An arginine on a loop, neighbored by a leucine and a phenylalanine, marks this site on the putative regulatory protein DCG85_01220 from Eubacteriales. The binder is an antibody Fv. Every structure and binding effect described here is computed, not measured.

Target: MSFLLHIGFNNFVNKDKIISILTPDSAPVKRMIASARESGKIIDATLGRKTKSVIVCENDSIVLAALTPETIAQRAEEMENG

Starting design: VH: QVQLVESGGGVVQPGGSLRLSCAASGFTDDDYAMHWVRQVPGKGLEWVAIILWEENRKYYADSVQGRFTISRDNSKKTLFLRMNSLRAEDTAVYYCAKTKRDLIPFEYWGQGTLVTVSS VL: DIQMTQSPSTLSASVGDRVTITCRASQGVEDDLAWYQQKPGKAPKLLIYKASNLLSGVPSRFSGSGSGTEFTLTITSLQPEDFATYYCQQDLDEYTFGQGTKVEIK

In silico complex, binder last:
Amino acid sequence: MSFLLHIGFNNFVNKDKIISILTPDSAPVKRMIASARESGKIIDATLGRKTKSVIVCENDSIVLAALTPETIAQRAEEMENG
Amino acid sequence: QVQLVESGGGVVQPGGSLRLSCAASGFTDDDYAMHWVRQVPGKGLEWVAIILWEENRKYYADSVQGRFTISRDNSKKTLFLRMNSLRAEDTAVYYCAKTKRDLIPFEYWGQGTLVTVSS
Amino acid sequence: DIQMTQSPSTLSASVGDRVTITCRASQGVEDDLAWYQQKPGKAPKLLIYKASNLLSGVPSRFSGSGSGTEFTLTITSLQPEDFATYYCQQDLDEYTFGQGTKVEIK
């Protein structure tokens, strides 16, 4: 059973450890990112591309991805169905 | 005006090594990514590798992982590709490419340099 | 890996024709799709990025549309300089090119 969710460029996250998948556009999310950056909790998986998703993990890590939350959720759904 | 000029191509035997260079000029911005993209004669295009502004952030296509090393010298605006354990299927025209920040993929390309792997 | 398939592989057309080239992705690529033109002996030239944005300096007769898995490049009035090979390319997850569409003079 695969629990690793592909989030682009051969980066993976443990699907079972994701708390939320957010867009980066709102003020509360932007403050969350800034706080996580100051505390060294940012994991940048964008390869220098525009951030489209902010993945909040159980270990307080924030993973930045260049896929939309909808694309990530669709990939996660496909793992359960297939 | 942005210019990219590749050099270092040539003929090499299978299993051999070659080092490509790309001299970039005509811009003052930093925080940009550089790529190698290759085109097999008579066939399509294949992305090979990317290196981000931070020289330790680099990624490779599966076809070259473990054999090729991308590197850059930011002070000289020079991009490199060291190719080891070369195979016949590595024969191609190799282009360097520069992306403008996160919105435009391969906006700038060099003229290409030909690598031929044959015995 | 996301595979990109172009249709047709070769297209014969006359100056003034409307030309449509399609590109299909094996998985959704959102709108992260680019179109390039390549003439023999030359590097590819970027025409369109993010599915529909025309790069500055590219003639307005070129346009792109689509999202997800289906994309089109349209040339509304083919000119002599437009006979070339066209490639689509996704940049959502790595970088994958279509096999190309050669536009030839009829």

Binder residues are labelled HC (heavy chain) or LC (light chain) and numbered sequentially along each chain; unlabelled residues belong to the target. Each mutant is compared with the working design, the best so far.

## Mutant 1: LC 30

Predicted binding with arginine in place of LC Glu30 worsens sharply. The glutamate forms a salt bridge with Lys52 and hydrogen bonds with Thr71 and with the side chain and backbone of Thr68. The mutant cannot be placed reliably, but arginine probably forfeits these bonds and repels the lysine. Glutamate stays.

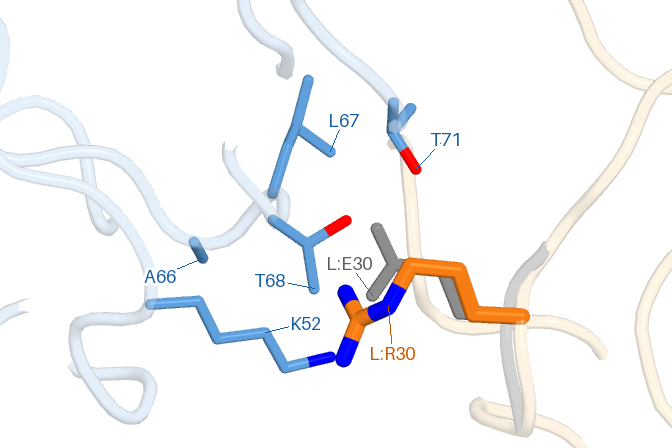
Arginine (orange) in place of LC Glu30 (gray), overlaid on the earlier pose, with target Lys52, Thr68 and Thr71 (blue). Dashes in these pictures mark polar contacts in a single prediction; the text goes by what most predictions agree on, which may be fewer bonds.

## Mutant 2: HC 57 and 59, LC 91

Threonine in place of HC Arg57, tryptophan in place of HC Tyr59 and glutamate in place of LC Asp91 leave computed binding about as it is. HC 57 loses its salt bridge to Asp44, while the tryptophan reaches Phe9 as well as Leu47 and the glutamate pairs with Arg49. Losses and gains may cancel, and none of the three is kept.

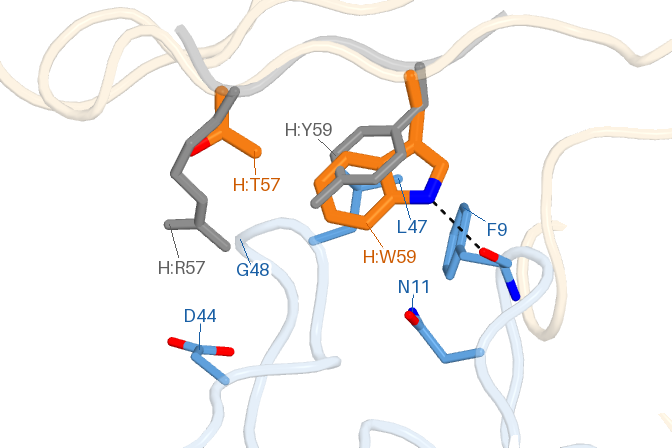
Tryptophan at HC 59 and threonine at HC 57, with target Phe9, Asp44 and Leu47.

## Mutant 3: LC 91

With asparagine in place of LC Asp91, the binder's hold is expected to stay much the same. Both residues hydrogen-bond to Arg49 through their backbone, which may explain why the charge is dispensable here. Aspartate remains.

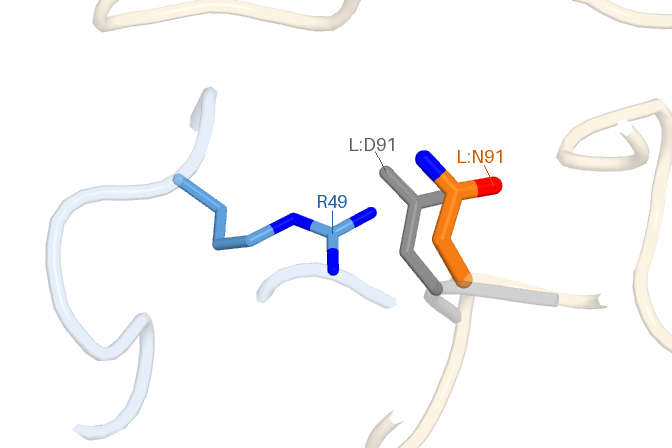
Asparagine at LC 91, with target Arg49.

## Mutant 4: HC 103, LC 94

The mutant with phenylalanine in place of both HC Leu103 and LC Glu94 improves predicted binding over the working design. HC Phe103 rests against Arg49, where leucine made no lasting contact. LC Phe94 keeps the contact with Phe9 and adds Asn10 and Leu47, a largely nonpolar patch that plausibly suits a ring better than a carboxylate. Elsewhere, HC Arg57 loses Asp44, and LC Asp93 loses His6 and Arg75. Both substitutions carry forward.

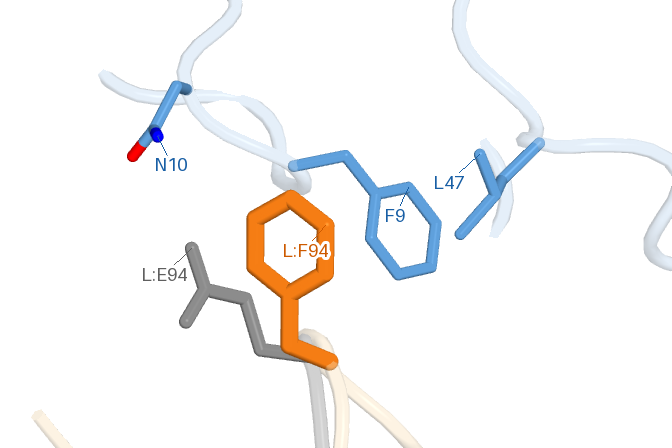
Phenylalanine at LC 94, with target Phe9, Asn10 and Leu47.

## Mutant 5: HC 103

Modelled binding with glycine in place of HC Phe103 holds about level. Packing against Arg49 disappears at little cost, suggesting that LC Phe94 supplies most of the preceding gain. The working design keeps HC Phe103.

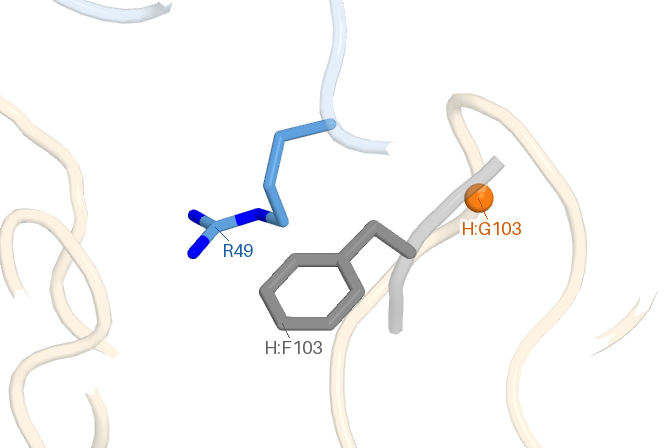
Glycine at HC 103, with target Arg49.

## Mutant 6: HC 103, LC 31 and 92

Serine in place of HC Phe103, arginine in place of LC Asp31 and alanine in place of LC Leu92 greatly weaken predicted binding. Serine only grazes Arg49, arginine loses the aspartate's faint contact with Lys52, and alanine merely brushes Phe9 and Leu67, whereas leucine packed against Leu67. Since HC 103 tolerates glycine, the likelier causes are lost leucine packing or added positive charge near a basic surface. All three are dropped.

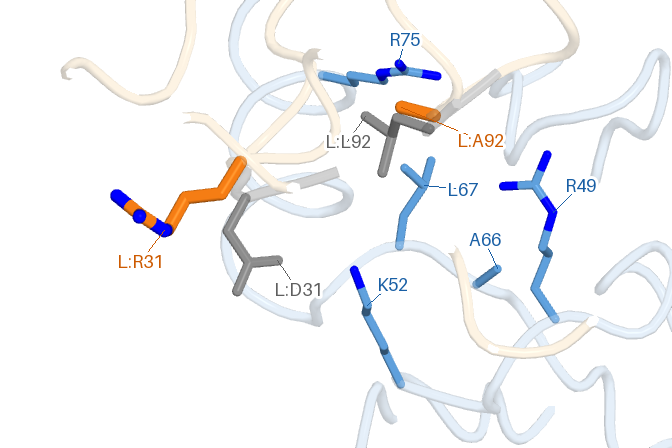
Alanine at LC 92 and arginine at LC 31, with target Lys52 and Leu67.

## Mutant 7: LC 32 and 93

With leucine in place of LC Asp32 and glutamine in place of LC Asp93, the hold is expected to loosen severely. LC Asp32 pairs with Lys52, and LC Asp93 hydrogen-bonds to the Phe9 backbone. No dependable pose emerges for the mutant. Removing two acids from this basic site is a plausible cause, though their shares cannot be separated. Both aspartates stay.

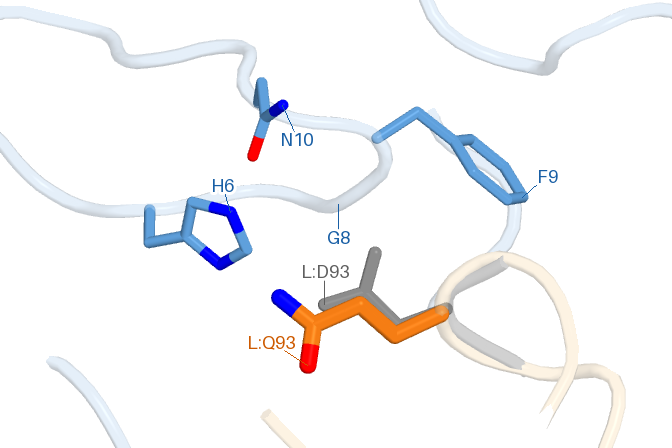
Glutamine at LC 93, overlaid on the earlier pose, with target His6, Gly8 and Phe9.

## Mutant 8: HC 52

Relative to the working design, valine in place of HC Leu52 improves computed binding. Either side chain packs against Leu47, but now HC Tyr32 hydrogen-bonds to the Leu47 backbone and lies against Gly48 and Arg49, while LC Phe94 loses touch with Leu47. The shorter valine may let the target loop settle toward the tyrosine. It is adopted.

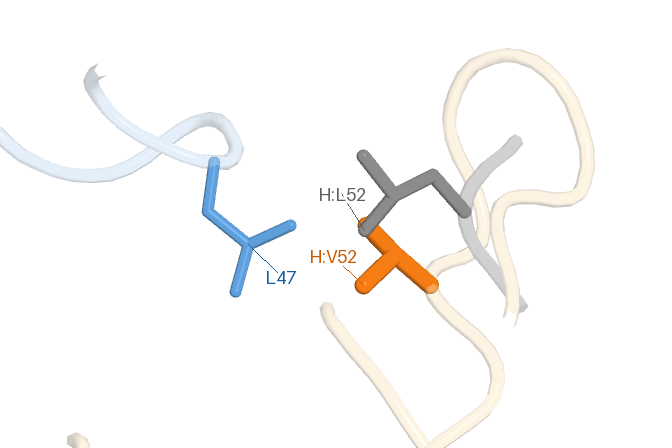
Valine at HC 52, with target Leu47.

## Mutant 9: HC 32

Predicted binding with valine in place of HC Tyr32 worsens. The backbone hydrogen bond and the packing along Leu47, Gly48 and Arg49 vanish, presumably because valine lacks both the reach and the hydroxyl. New packing of LC Asp91 against Arg49 does not make up the difference, so tyrosine stays.

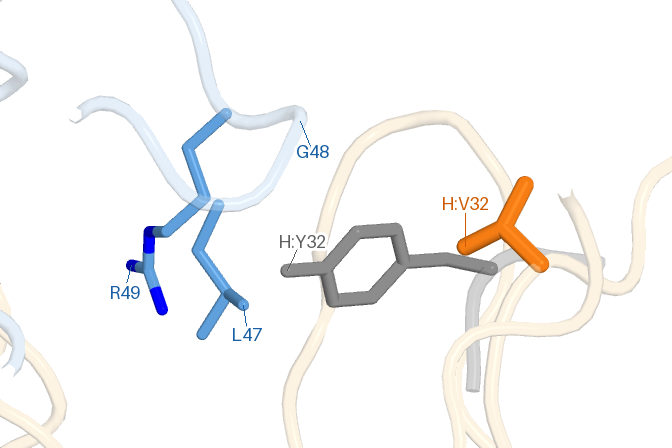
Valine at HC 32, with target Leu47, Gly48 and Arg49.

## Mutant 10: HC 102, LC 92 and 94

Tyrosine in place of HC Asp102, phenylalanine in place of LC Leu92 and serine in place of LC Phe94 weaken modelled binding drastically. In the working design, HC Asp102 has no stable contact, LC Leu92 meets Leu67 and LC Phe94 meets Phe9. The mutant's pose is uncertain, so crowding at Leu67 and lost aromatic packing are only candidate explanations. The set is discarded.

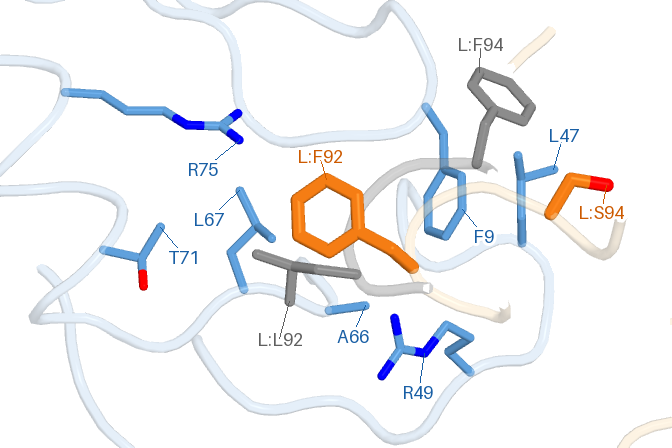
Phenylalanine at LC 92 and serine at LC 94, with target Phe9, Leu47 and Leu67.

## Mutant 11: LC 94

With histidine in place of LC Phe94, the predicted hold loosens greatly. Histidine still touches Phe9, but HC Tyr32 loses its bond to Leu47 and its packing against Arg49, and HC Glu55 comes near the like-charged Asp44. LC Asp32 and LC Asp91 gain contacts with Arg49. The more polar ring may suit Phe9 less well and shift the wider interface. Phenylalanine is retained.

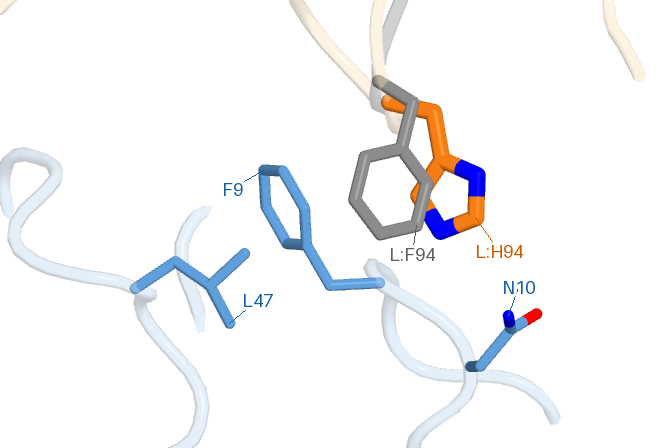
Histidine at LC 94, with target Phe9, Asn10 and Leu47.

## Mutant 12: HC 59, LC 92

The mutant with tryptophan in place of HC Tyr59 and phenylalanine in place of LC Leu92 reduces computed binding far below the working design's. The original residues pack against Leu47 and Leu67 respectively, and the mutant has no trustworthy pose. Tryptophan is tolerated in mutant 2, whereas LC Phe92 also appears in mutant 10, so suspicion falls on bulk at LC 92, though it is never tested alone. Neither is kept.

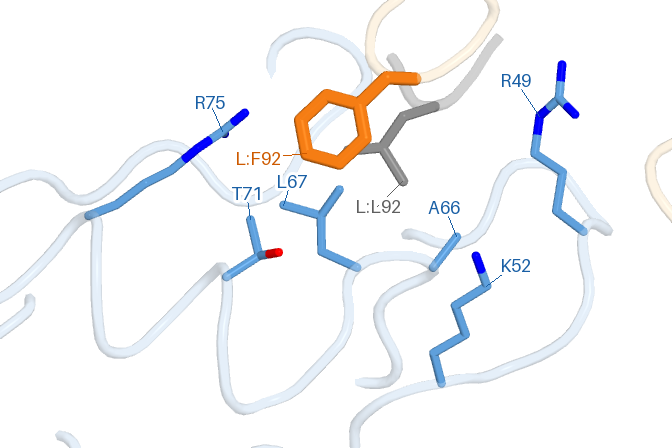
Phenylalanine at LC 92, with target Ala66, Leu67 and Thr71.

## Mutant 13: HC 55, 99 and 105

Predicted binding with aspartate in place of HC Glu55, glutamate in place of HC Thr99 and glycine in place of HC Pro105 improves. None of the old residues contacts the target consistently, and of the new ones only HC Glu99 does, through a salt bridge to Arg49. LC Tyr95 gains a hydrogen bond to that arginine, which loses its HC Tyr32 packing and its bond to the LC Asp91 backbone. LC Phe94 regains Asn10, and LC Lys50 no longer sits close to Lys52. The new charge pair is an appealing explanation, but loop freedom from glycine or the shorter acid at HC 55 could contribute. All three carry forward.

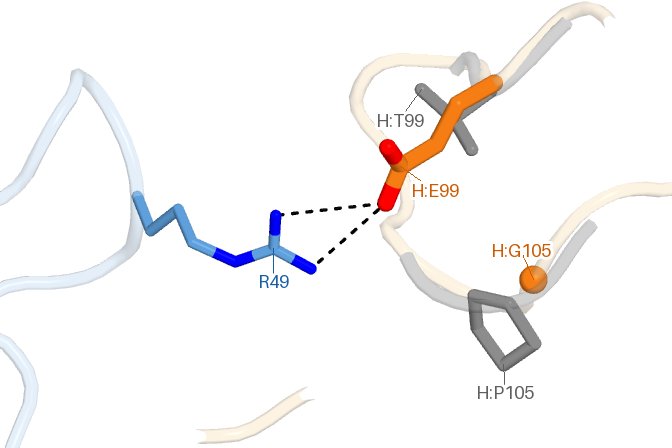
Glutamate at HC 99 and glycine at HC 105, with target Arg49.

## Mutant 14: HC 57 and 59

Leucine in place of HC Arg57 and lysine in place of HC Tyr59 leave modelled binding essentially unchanged. Both positions still lie against Leu47, and HC Tyr32 recovers its contact with Arg49. The hydrocarbon portions of quite different side chains seem adequate here. The working design stands.

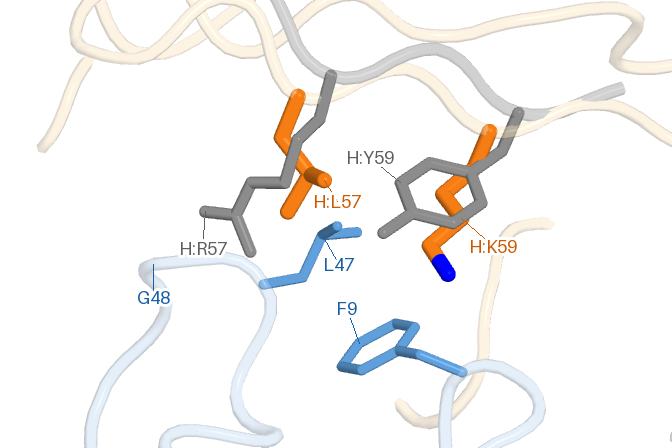
Lysine at HC 59 and leucine at HC 57, with target Phe9, Leu47 and Gly48.

## Mutant 15: LC 30

With arginine in place of LC Glu30 in the current working design, the hold is again expected to loosen sharply. Glutamate still engages Lys52, Thr68 and Thr71, and the mutant again cannot be positioned with confidence. Gains elsewhere apparently cannot offset this charge reversal, so glutamate stays.

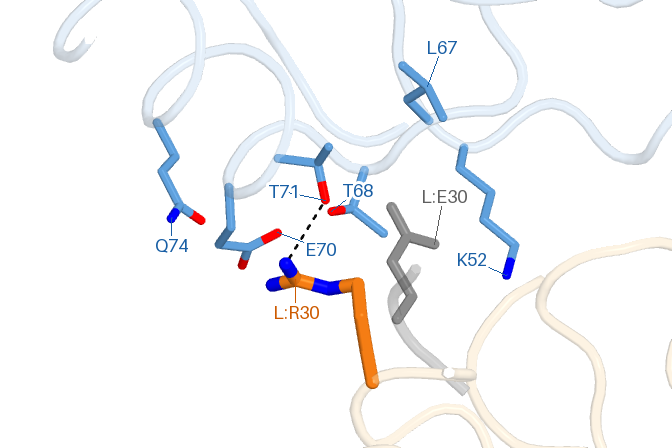
Arginine at LC 30, with target Lys52, Thr68 and Thr71.

## The resulting design

The best design overall is mutant 13, which also carries the substitutions of mutants 4 and 8. Its interface is confidently modelled, and it is predicted to bind far better than the start.

Final design: VH: QVQLVESGGGVVQPGGSLRLSCAASGFTDDDYAMHWVRQVPGKGLEWVAIIVWEDNRKYYADSVQGRFTISRDNSKKTLFLRMNSLRAEDTAVYYCAKEKRDFIGFEYWGQGTLVTVSS VL: DIQMTQSPSTLSASVGDRVTITCRASQGVEDDLAWYQQKPGKAPKLLIYKASNLLSGVPSRFSGSGSGTEFTLTITSLQPEDFATYYCQQDLDFYTFGQGTKVEIK

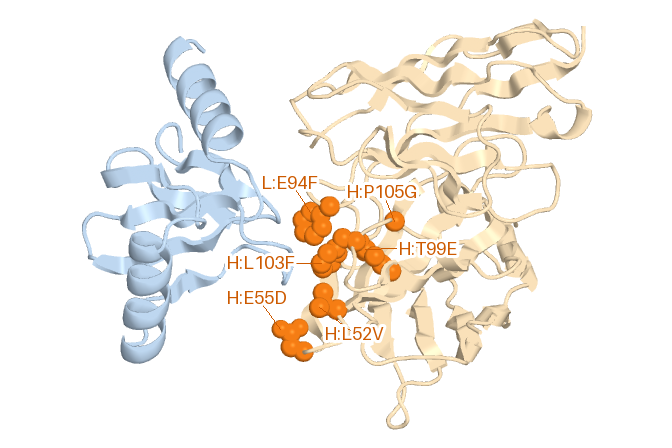
The final complex, with the target pale blue, the binder pale orange and side chains that differ from the start as orange spheres.

## What the target wants

The predictions favor acids facing the target's basic residues: LC Glu30 and LC Asp32 at Lys52, LC Asp93 at Arg75, and HC Glu99 and LC Asp91 at Arg49. The evidence is most direct for LC Glu30, while LC 91 accepts asparagine in the starting design.

They also favor fitted packing: phenylalanine at LC 94 against Phe9, leucine at LC 92 against Leu67, a compact valine at HC 52 against Leu47, and tyrosine at HC 32 reaching the Leu47 backbone. HC 57, 59 and 103 appear permissive. The predictions argue against arginine at LC 30, histidine at LC 94 and valine at HC 32. On the less direct evidence of combined substitutions, they also argue against shrinking or enlarging LC Leu92 and against removing the acids at LC 32 and 93 together.